# Editing a minibinder against a bacterial Rrf2 family transcriptional regulator

The target was an Rrf2 family transcriptional regulator from bacteria, or possibly one domain of it.

Target sequence: MRLEITRKTNLAISVMGELSGARVRVSGKKLASAIGTTTPFLAQVISPLVRRGWVLSQPGRTGGYELAPNAAGVSVLDVIEAVEGPTDTQSCVMRSGACSVGDPCATHEAWSRARVALVNELAATPVSILSPQGVPR

Starting minibinder sequence: GLDAEELARVLLQGNPEALRAYVKEQGASPAEVKQALSDYYEEREDDLDDDDLDDIAWTLGQFYAYYDDFDDELKELATAVMQVLERVLERAEQ

Modelled complex:
Amino acid sequence: MRLEITRKTNLAISVMGELSGARVRVSGKKLASAIGTTTPFLAQVISPLVRRGWVLSQPGRTGGYELAPNAAGVSVLDVIEAVEGPTDTQSCVMRSGACSVGDPCATHEAWSRARVALVNELAATPVSILSPQGVPR
Amino acid sequence: GLDAEELARVLLQGNPEALRAYVKEQGASPAEVKQALSDYYEEREDDLDDDDLDDIAWTLGQFYAYYDDFDDELKELATAVMQVLERVLERAEQ
Repeated sequence: MRLEITRKTNLAISVMGELSGARVRVSGKKLASAIGTTTPFLAQVISPLVRRGWVLSQPGRTGGYELAPNAAGVSVLDVIEAVEGPTDTQSCVMRSGACSVGDPCATHEAWSRARVALVNELAATPVSILSPQGVPR
Repeated sequence: GLDAEELARVLLQGNPEALRAYVKEQGASPAEVKQALSDYYEEREDDLDDDDLDDIAWTLGQFYAYYDDFDDELKELATAVMQVLERVLERAEQ
């Protein structure tokens, strides 16, 4: 079993961490370099963050990206769901589709508890923990 | 014909509705827009500096962010211009 997030989501979390530590607007080239990606992929990484209103952006020589004031307290779970969509808590691990109310699979309770625990831990973790001042790379 | 320089300037405003309005005013199809922008950027490939590439990436980000809200007509136009901008950035990154 692999517990992984996508590279796009990993980089989106890194963007939020990088901008949480920045005092000024960060250019696209600089931000892409800082999180270890390309300018084309950065555009894809940032778009769901702009859509949620967490990242503000402006074009031009003095433009770039900055964290919006309402992005305080954005969690790792928030970013995962902005990029990948809502976390699936209903699908059955053992069967196609959801476990039925009257006929749950043999491991239903264990998987249900594990999913809740994972979601709760990620929801309690702010992305600011990945700020360059606090996390060596 | 379609003024590719003006079309590119309008595109880089990052406003899909402004792009749609301009394209309708010119009477151009999404295919004609894609062709004109493709030719324009191919001719200038070696002249794009880091600021130009940042503006192109920013424009793409605006289109990506709101794409799902577009109606079918705007999605067709947006897809056409996004493919051109993606290609420009890919070629510049090598």

All structures and binding outcomes here were predicted from computed models rather than measured.

## A65W

Introducing A65W into the binder sharply lowered its predicted affinity relative to the starting design, the first reference. A65, on binder helix 4, had rested against target S47 and V50. With tryptophan there, the complex could not be modelled reliably. A site that suits a methyl group probably had no room for an indole ring, and alanine stayed.

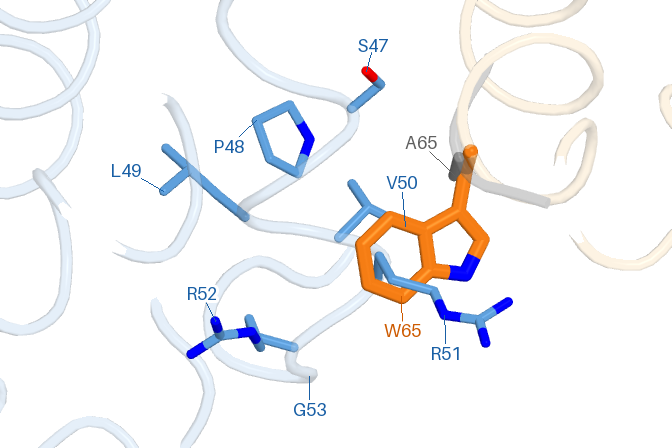
A65W laid onto the earlier design's pose near target S47, V50 and R51, with the old side chain gray, the new one orange and target residues blue. Here and below, any dashes link polar atoms that lie close in one sampled model; some don't hold up in repeat predictions, and the text doesn't count them.

## L60A + D69P

In a word, the prediction for L60A + D69P was worse, and by a wide margin. On binder helix 4, L60 had only grazed target A43, while D69 had formed a salt bridge with target R51. The candidate had no dependable placement and was dropped. Proline removes that charge and can disrupt a helix, while alanine gives up hydrophobic bulk, so either edit could have been responsible.

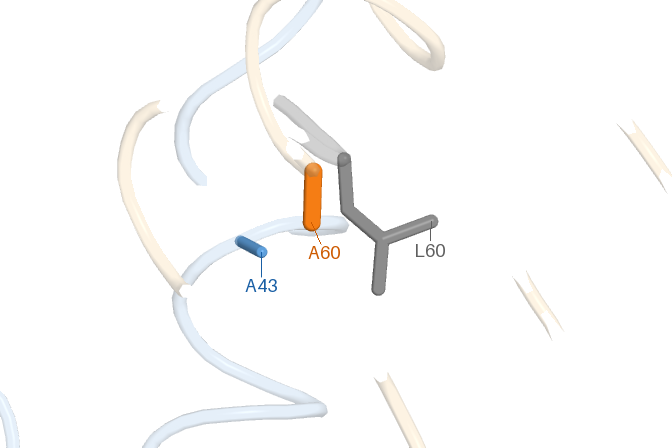
L60A beside target A43.

## D51E + L89N

Taken together, D51E + L89N gave a candidate expected to bind far less tightly than the reference. Binder D51 had been marginally in reach of target R61, and L89, on helix 5, had lain against target P40. No trustworthy complex emerged, and neither edit was kept. Polar asparagine is a poor partner for a proline ring, but its effect could not be separated from that of the longer acid.

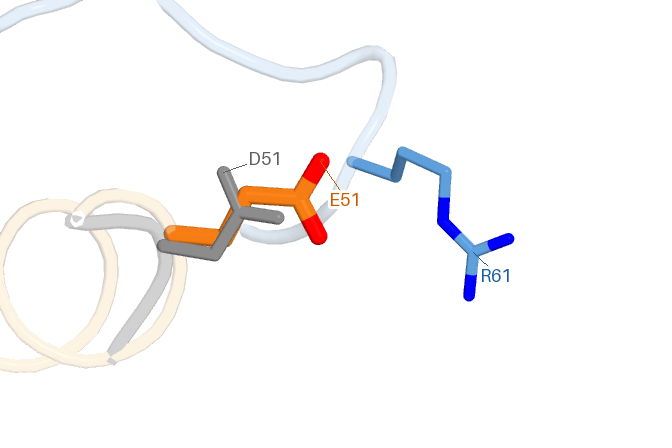
D51E beside target R61.

## G61T

The G61T candidate was predicted to bind the target better. Glycine, on binder helix 4, had only skimmed target A43 and S47, whereas threonine settled against A43, I46 and S47. Its short, branched side chain apparently filled space that glycine had left empty. Elsewhere, binder D51 came up against target R61, and binder D54 lost contact with target G28. This candidate became the reference.

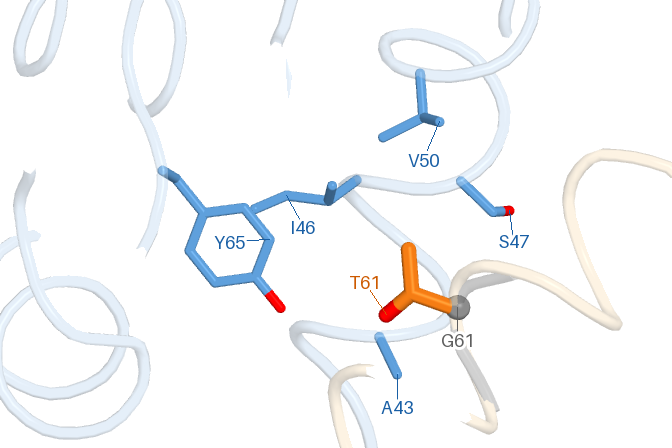
G61T among target A43, I46, S47, V50 and Y65.

## A65D + E90D

With A65D + E90D, predicted binding suffered badly. In the reference, binder A65 sat against target S47 and V50 and hydrogen-bonded to R51 through its own backbone, while E90, on helix 5, just brushed target P40. The model found no convincing arrangement for the candidate, which was discarded. I suspected the cost of burying a carboxylate beside valine, though the pair could not establish that.

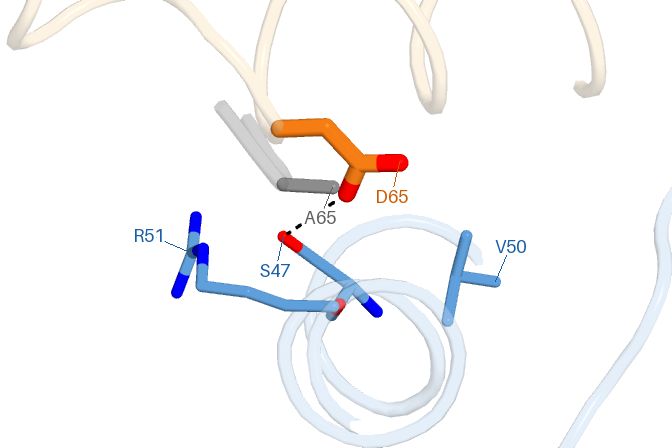
A65D beside target S47, V50 and R51.

## Y66M + D69E

Introducing Y66M + D69E greatly reduced the predicted affinity. Binder Y66 had leaned on target R51 while D69 paired with its charge. Neither replacement held a consistent contact, and binder T61 lost target A43. Glutamate kept the negative charge, so charge alone seemed insufficient: the ring, the shorter acid's reach, or both may have mattered. The reference stood.

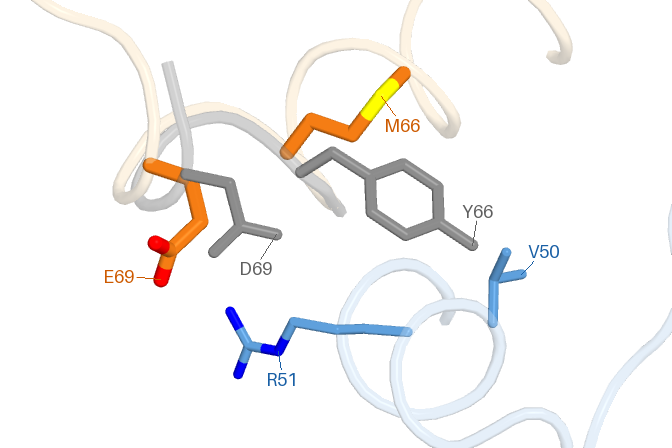
Y66M + D69E near target V50 and R51.

## A65S

My one-word summary of the A65S prediction would be worse. Serine still lay against target S47 and V50 and donated a hydrogen bond to the S47 backbone, and binder Y64 gained one to target Q44. However, the backbone bond from binder position 65 to target R51 disappeared, as did the bond from binder D54 to the target K29 backbone. Binder T61 also lost target A43 and I46. Even a hydroxyl seemed enough to unseat the helix slightly, so alanine was retained.

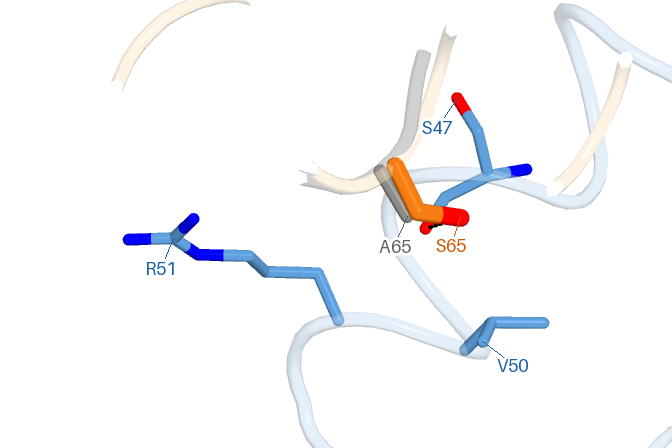
A65S beside target S47, V50 and R51.

## D50W

Taken alone, D50W gave a candidate predicted to bind about as tightly as the reference. D50, on binder helix 4, had both touched target K29 and formed a salt bridge with it. Tryptophan kept the contact without the charge pairing, and binder T61 lost target A43. A broad ring against the lysine may have compensated for the missing bridge. The edit was not carried forward.

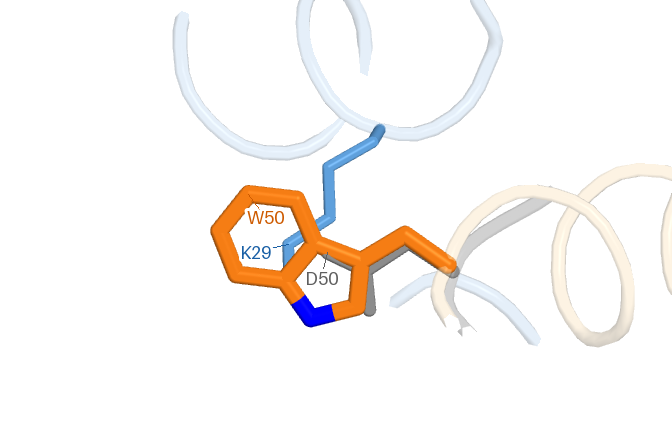
D50W beside target K29.

## Y66K + E90Q

The Y66K + E90Q candidate bound less well in the prediction. Lysine scarcely reached target R51, where the binder's tyrosine had rested, and binder T61 lost target A43. Glutamine remained as distant from target P40 as glutamate had been. Exchanging a ring for a positive charge beside arginine was the likelier cause, although it was not isolated. Both edits were dropped.

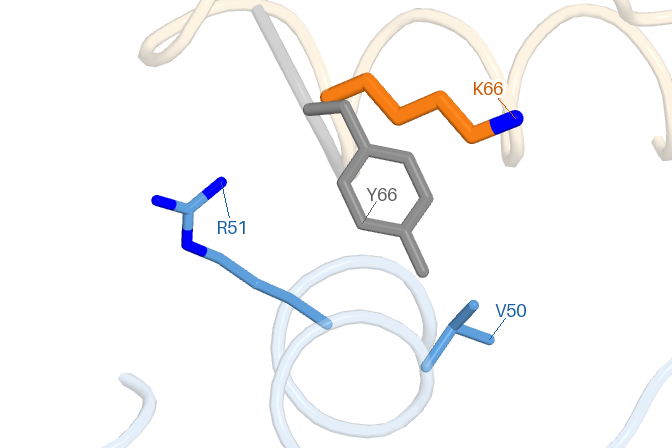
Y66K near target V50 and R51.

## A65E

As for A65E, predicted binding deteriorated severely. The binder alanine's contacts with target S47, V50 and R51 gave way to a complex too uncertain to interpret. Glutamate might have seemed a partner for R51, but this position apparently had little tolerance for added bulk or polarity. The reference was unchanged.

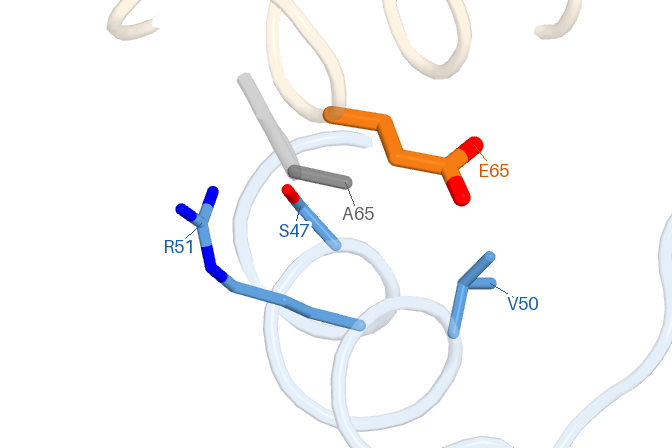
A65E beside target S47, V50 and R51.

## Y64S

Putting Y64S into the binder lowered its computed affinity. The tyrosine, on helix 4, had covered A43 and Q44 on the target's helix. Serine made only a glancing contact with target S47, and binder T61 lost its own contact with that residue. The small side chain presumably left too much of this surface uncovered, and tyrosine was kept.

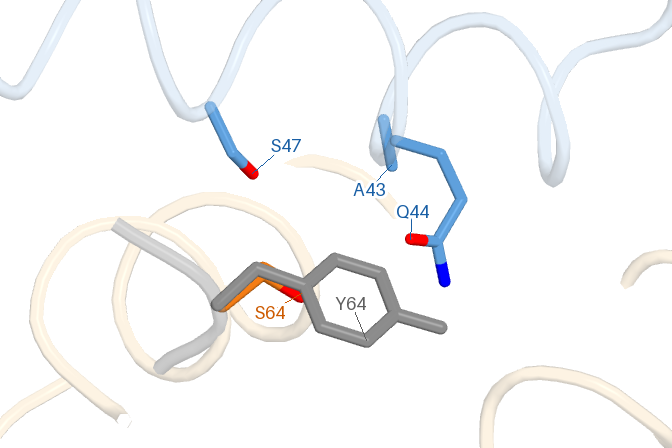
Y64S near target A43, Q44 and S47.

## A57G + W58L

If I had to sum up the prediction for A57G + W58L in a word, it would be better. On binder helix 4, W58 had lain along target S57, Q58 and P59 and hydrogen-bonded to S57. Leucine retained those neighbours, bonded to S57 through its backbone, and also reached target G64 and Y65. Binder position 57 stayed peripheral, grazing target A43 and Y65 instead of T39 and A43.

Binder T61 gained target S57 and Y65, and binder Q62 bonded to the S57 backbone. In exchange, binder D51 lost its contact and salt bridge with target R61, and binder L60 left target A43. Smaller residues may have let the helix settle closer to the target's strands, though neither edit could be credited alone. Both entered the reference.

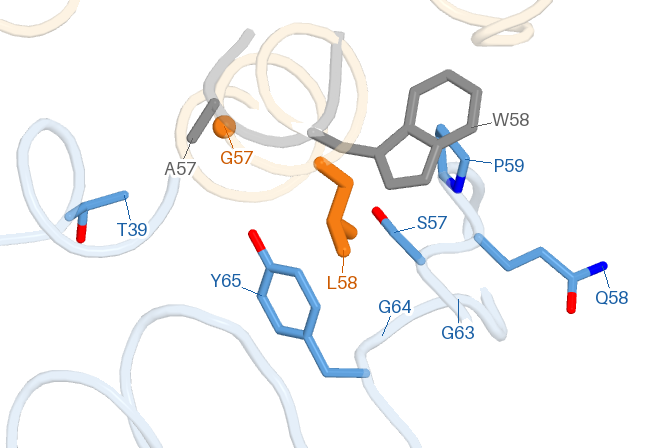
A57G + W58L near target T39, S57, Q58, P59, G64 and Y65.

## D50K

On its own, D50K was expected to bind less tightly than the reference. The new lysine still touched target K29, but like charges replaced the salt bridge. Binder D55 gained target G60, while binder T61 lost target S57 and binder A65 lost target R51. Since neutral tryptophan had been tolerated earlier, repulsion seemed a better explanation than the missing bridge alone. Aspartate stayed.

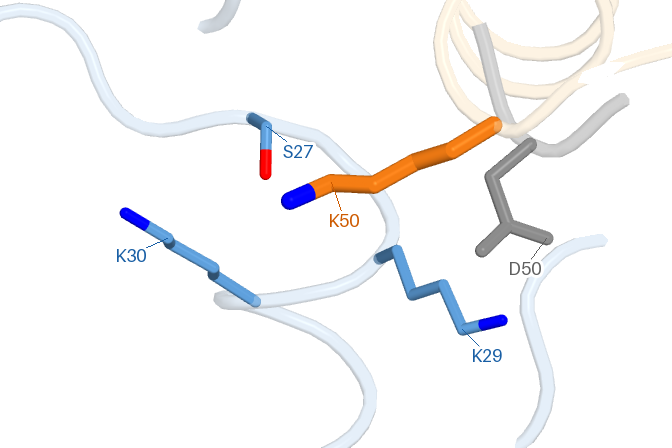
D50K near target S27, K29 and K30.

## A65D

The A65D candidate was predicted to bind far worse. Binder A65 had been nestled against target S47, V50 and R51, and aspartate left the complex without a credible geometry. On this reference, A65D thus did the damage without E90D, consistent with a tight site that disfavors buried charge. It was rejected.

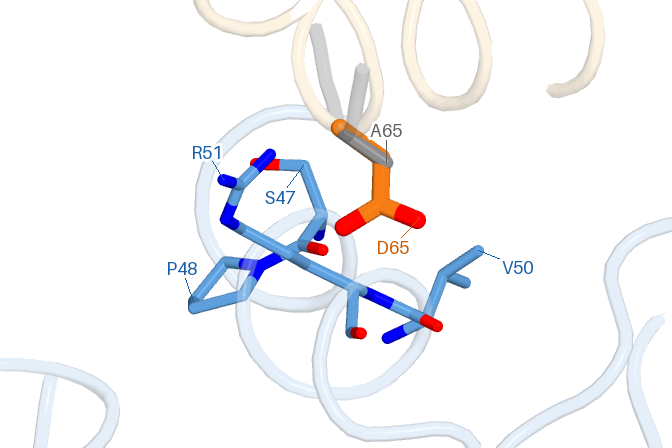
A65D laid onto the earlier design's pose near target S47, P48, V50 and R51.

## G57A + Y64D

In the case of G57A + Y64D, modelled binding fell steeply. Binder Y64 had spanned target A43, Q44 and S47, but aspartate kept only S47, adding a hydrogen bond to it. The restored alanine made only faint contacts. Binder T61 lost target A43 and S57, and binder Q62 lost its bond to the target S57 backbone. Removing the ring probably hurt, as with Y64S, though the alanine may have contributed. Neither edit was kept.

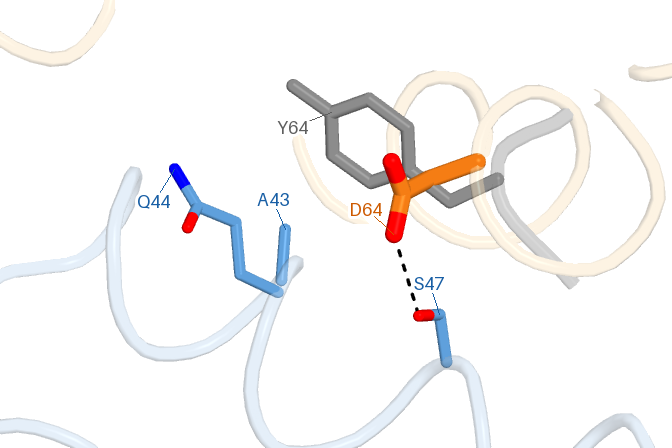
Y64D near target A43, Q44 and S47.

## E86I

Introducing E86I raised the binder's predicted affinity. Neither side chain at this helix 5 position made a sustained contact with the target. Elsewhere, binder G57 gained a backbone hydrogen bond to target Y65, binder L60 regained target A43, and binder E93 bonded to the target T39 backbone. Binder A65 lost target R51, and E93 lost target P40. Any effect was presumably indirect, and the contacts did not reveal its cause. This candidate became the reference.

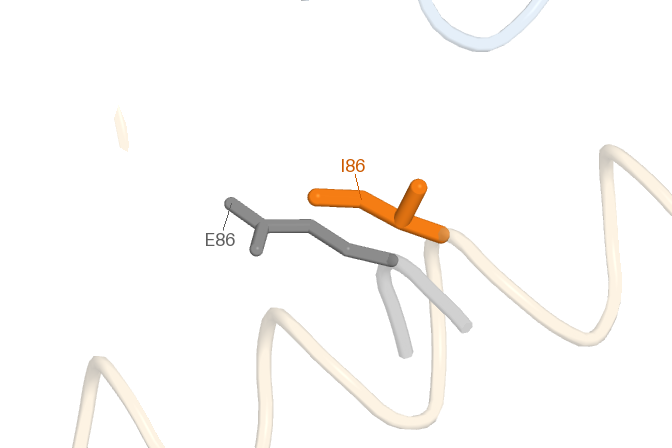
E86I, with no target residue close enough to be drawn.

## D54S

The predicted verdict on D54S, in a word, was worse. D54, on binder helix 4, had lain against target S27 and hydrogen-bonded to the K29 backbone. Serine came only loosely near S27 and G28, although binder D55 gained target G60. Aspartate's longer reach and charge probably suited the start of this target helix, where backbone amides are exposed, and it was retained.

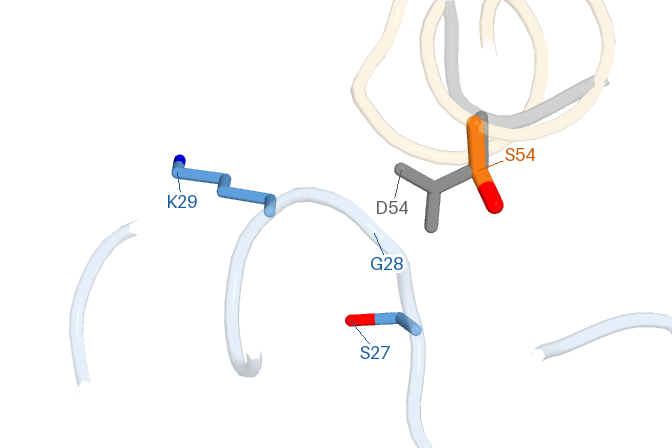
D54S near target S27, G28 and K29.

## Y66F

By itself, Y66F was predicted to bind about as tightly as the reference. Phenylalanine lay against target V50 and R51 just as tyrosine had, suggesting that the hydroxyl was dispensable. Binder L58 gained target G63, and binder D54 lost its bond to the target K29 backbone, so losing that bond may not fully explain D54S. The edit was not adopted.

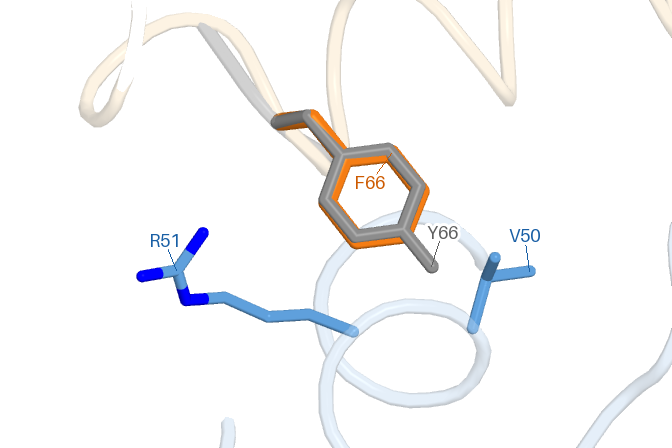
Y66F beside target V50 and R51.

## The final design

The best design carried A57G + W58L + G61T + E86I. It was predicted to bind far better than the starting design, with a confidently modelled interface.

Final sequence: GLDAEELARVLLQGNPEALRAYVKEQGASPAEVKQALSDYYEEREDDLDDDDLDDIGLTLTQFYAYYDDFDDELKELATAVMQVLIRVLERAEQ

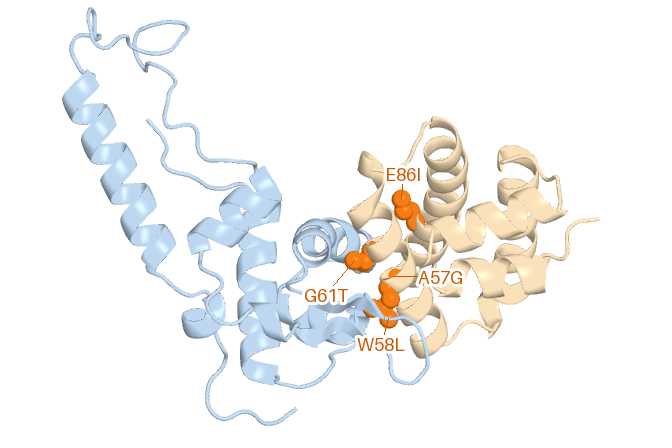
The whole final complex, with the target pale blue, the binder pale orange and the side chains that differ from the start as orange spheres.

## What this target wants from a binder

The predictions favored a closely seated binder helix 4, with compact side chains at its centre. Binder T61 filled the space among target A43, I46, S57 and Y65, and hydrogen-bonded to Y65. Binder position 65 preferred alanine against target S47 and V50: serine was predicted to bind worse, and tryptophan or an acid far worse. Binder G57 and L58 were favored as a pair against the target's strands and adjoining loop.

Around that centre, the models favored tyrosine at binder position 64, over target A43 and Q44, and either aromatic ring tested at 66, against target V50 and R51. Binder D54 suited the target K29 backbone, and binder position 50 accepted aspartate or tryptophan beside K29. Binder D69 paired with target R51, and on helix 5, L89 met target P40 and E93 met T38 and T39, though none of these was tested alone. Binder I86 was favored without direct contact.

The predictions argued against adding bulk or polarity at binder position 65, trading the ring at 64 for a small polar group, shortening D54 to serine, and placing positive charge beside target K29 or, less certainly, R51.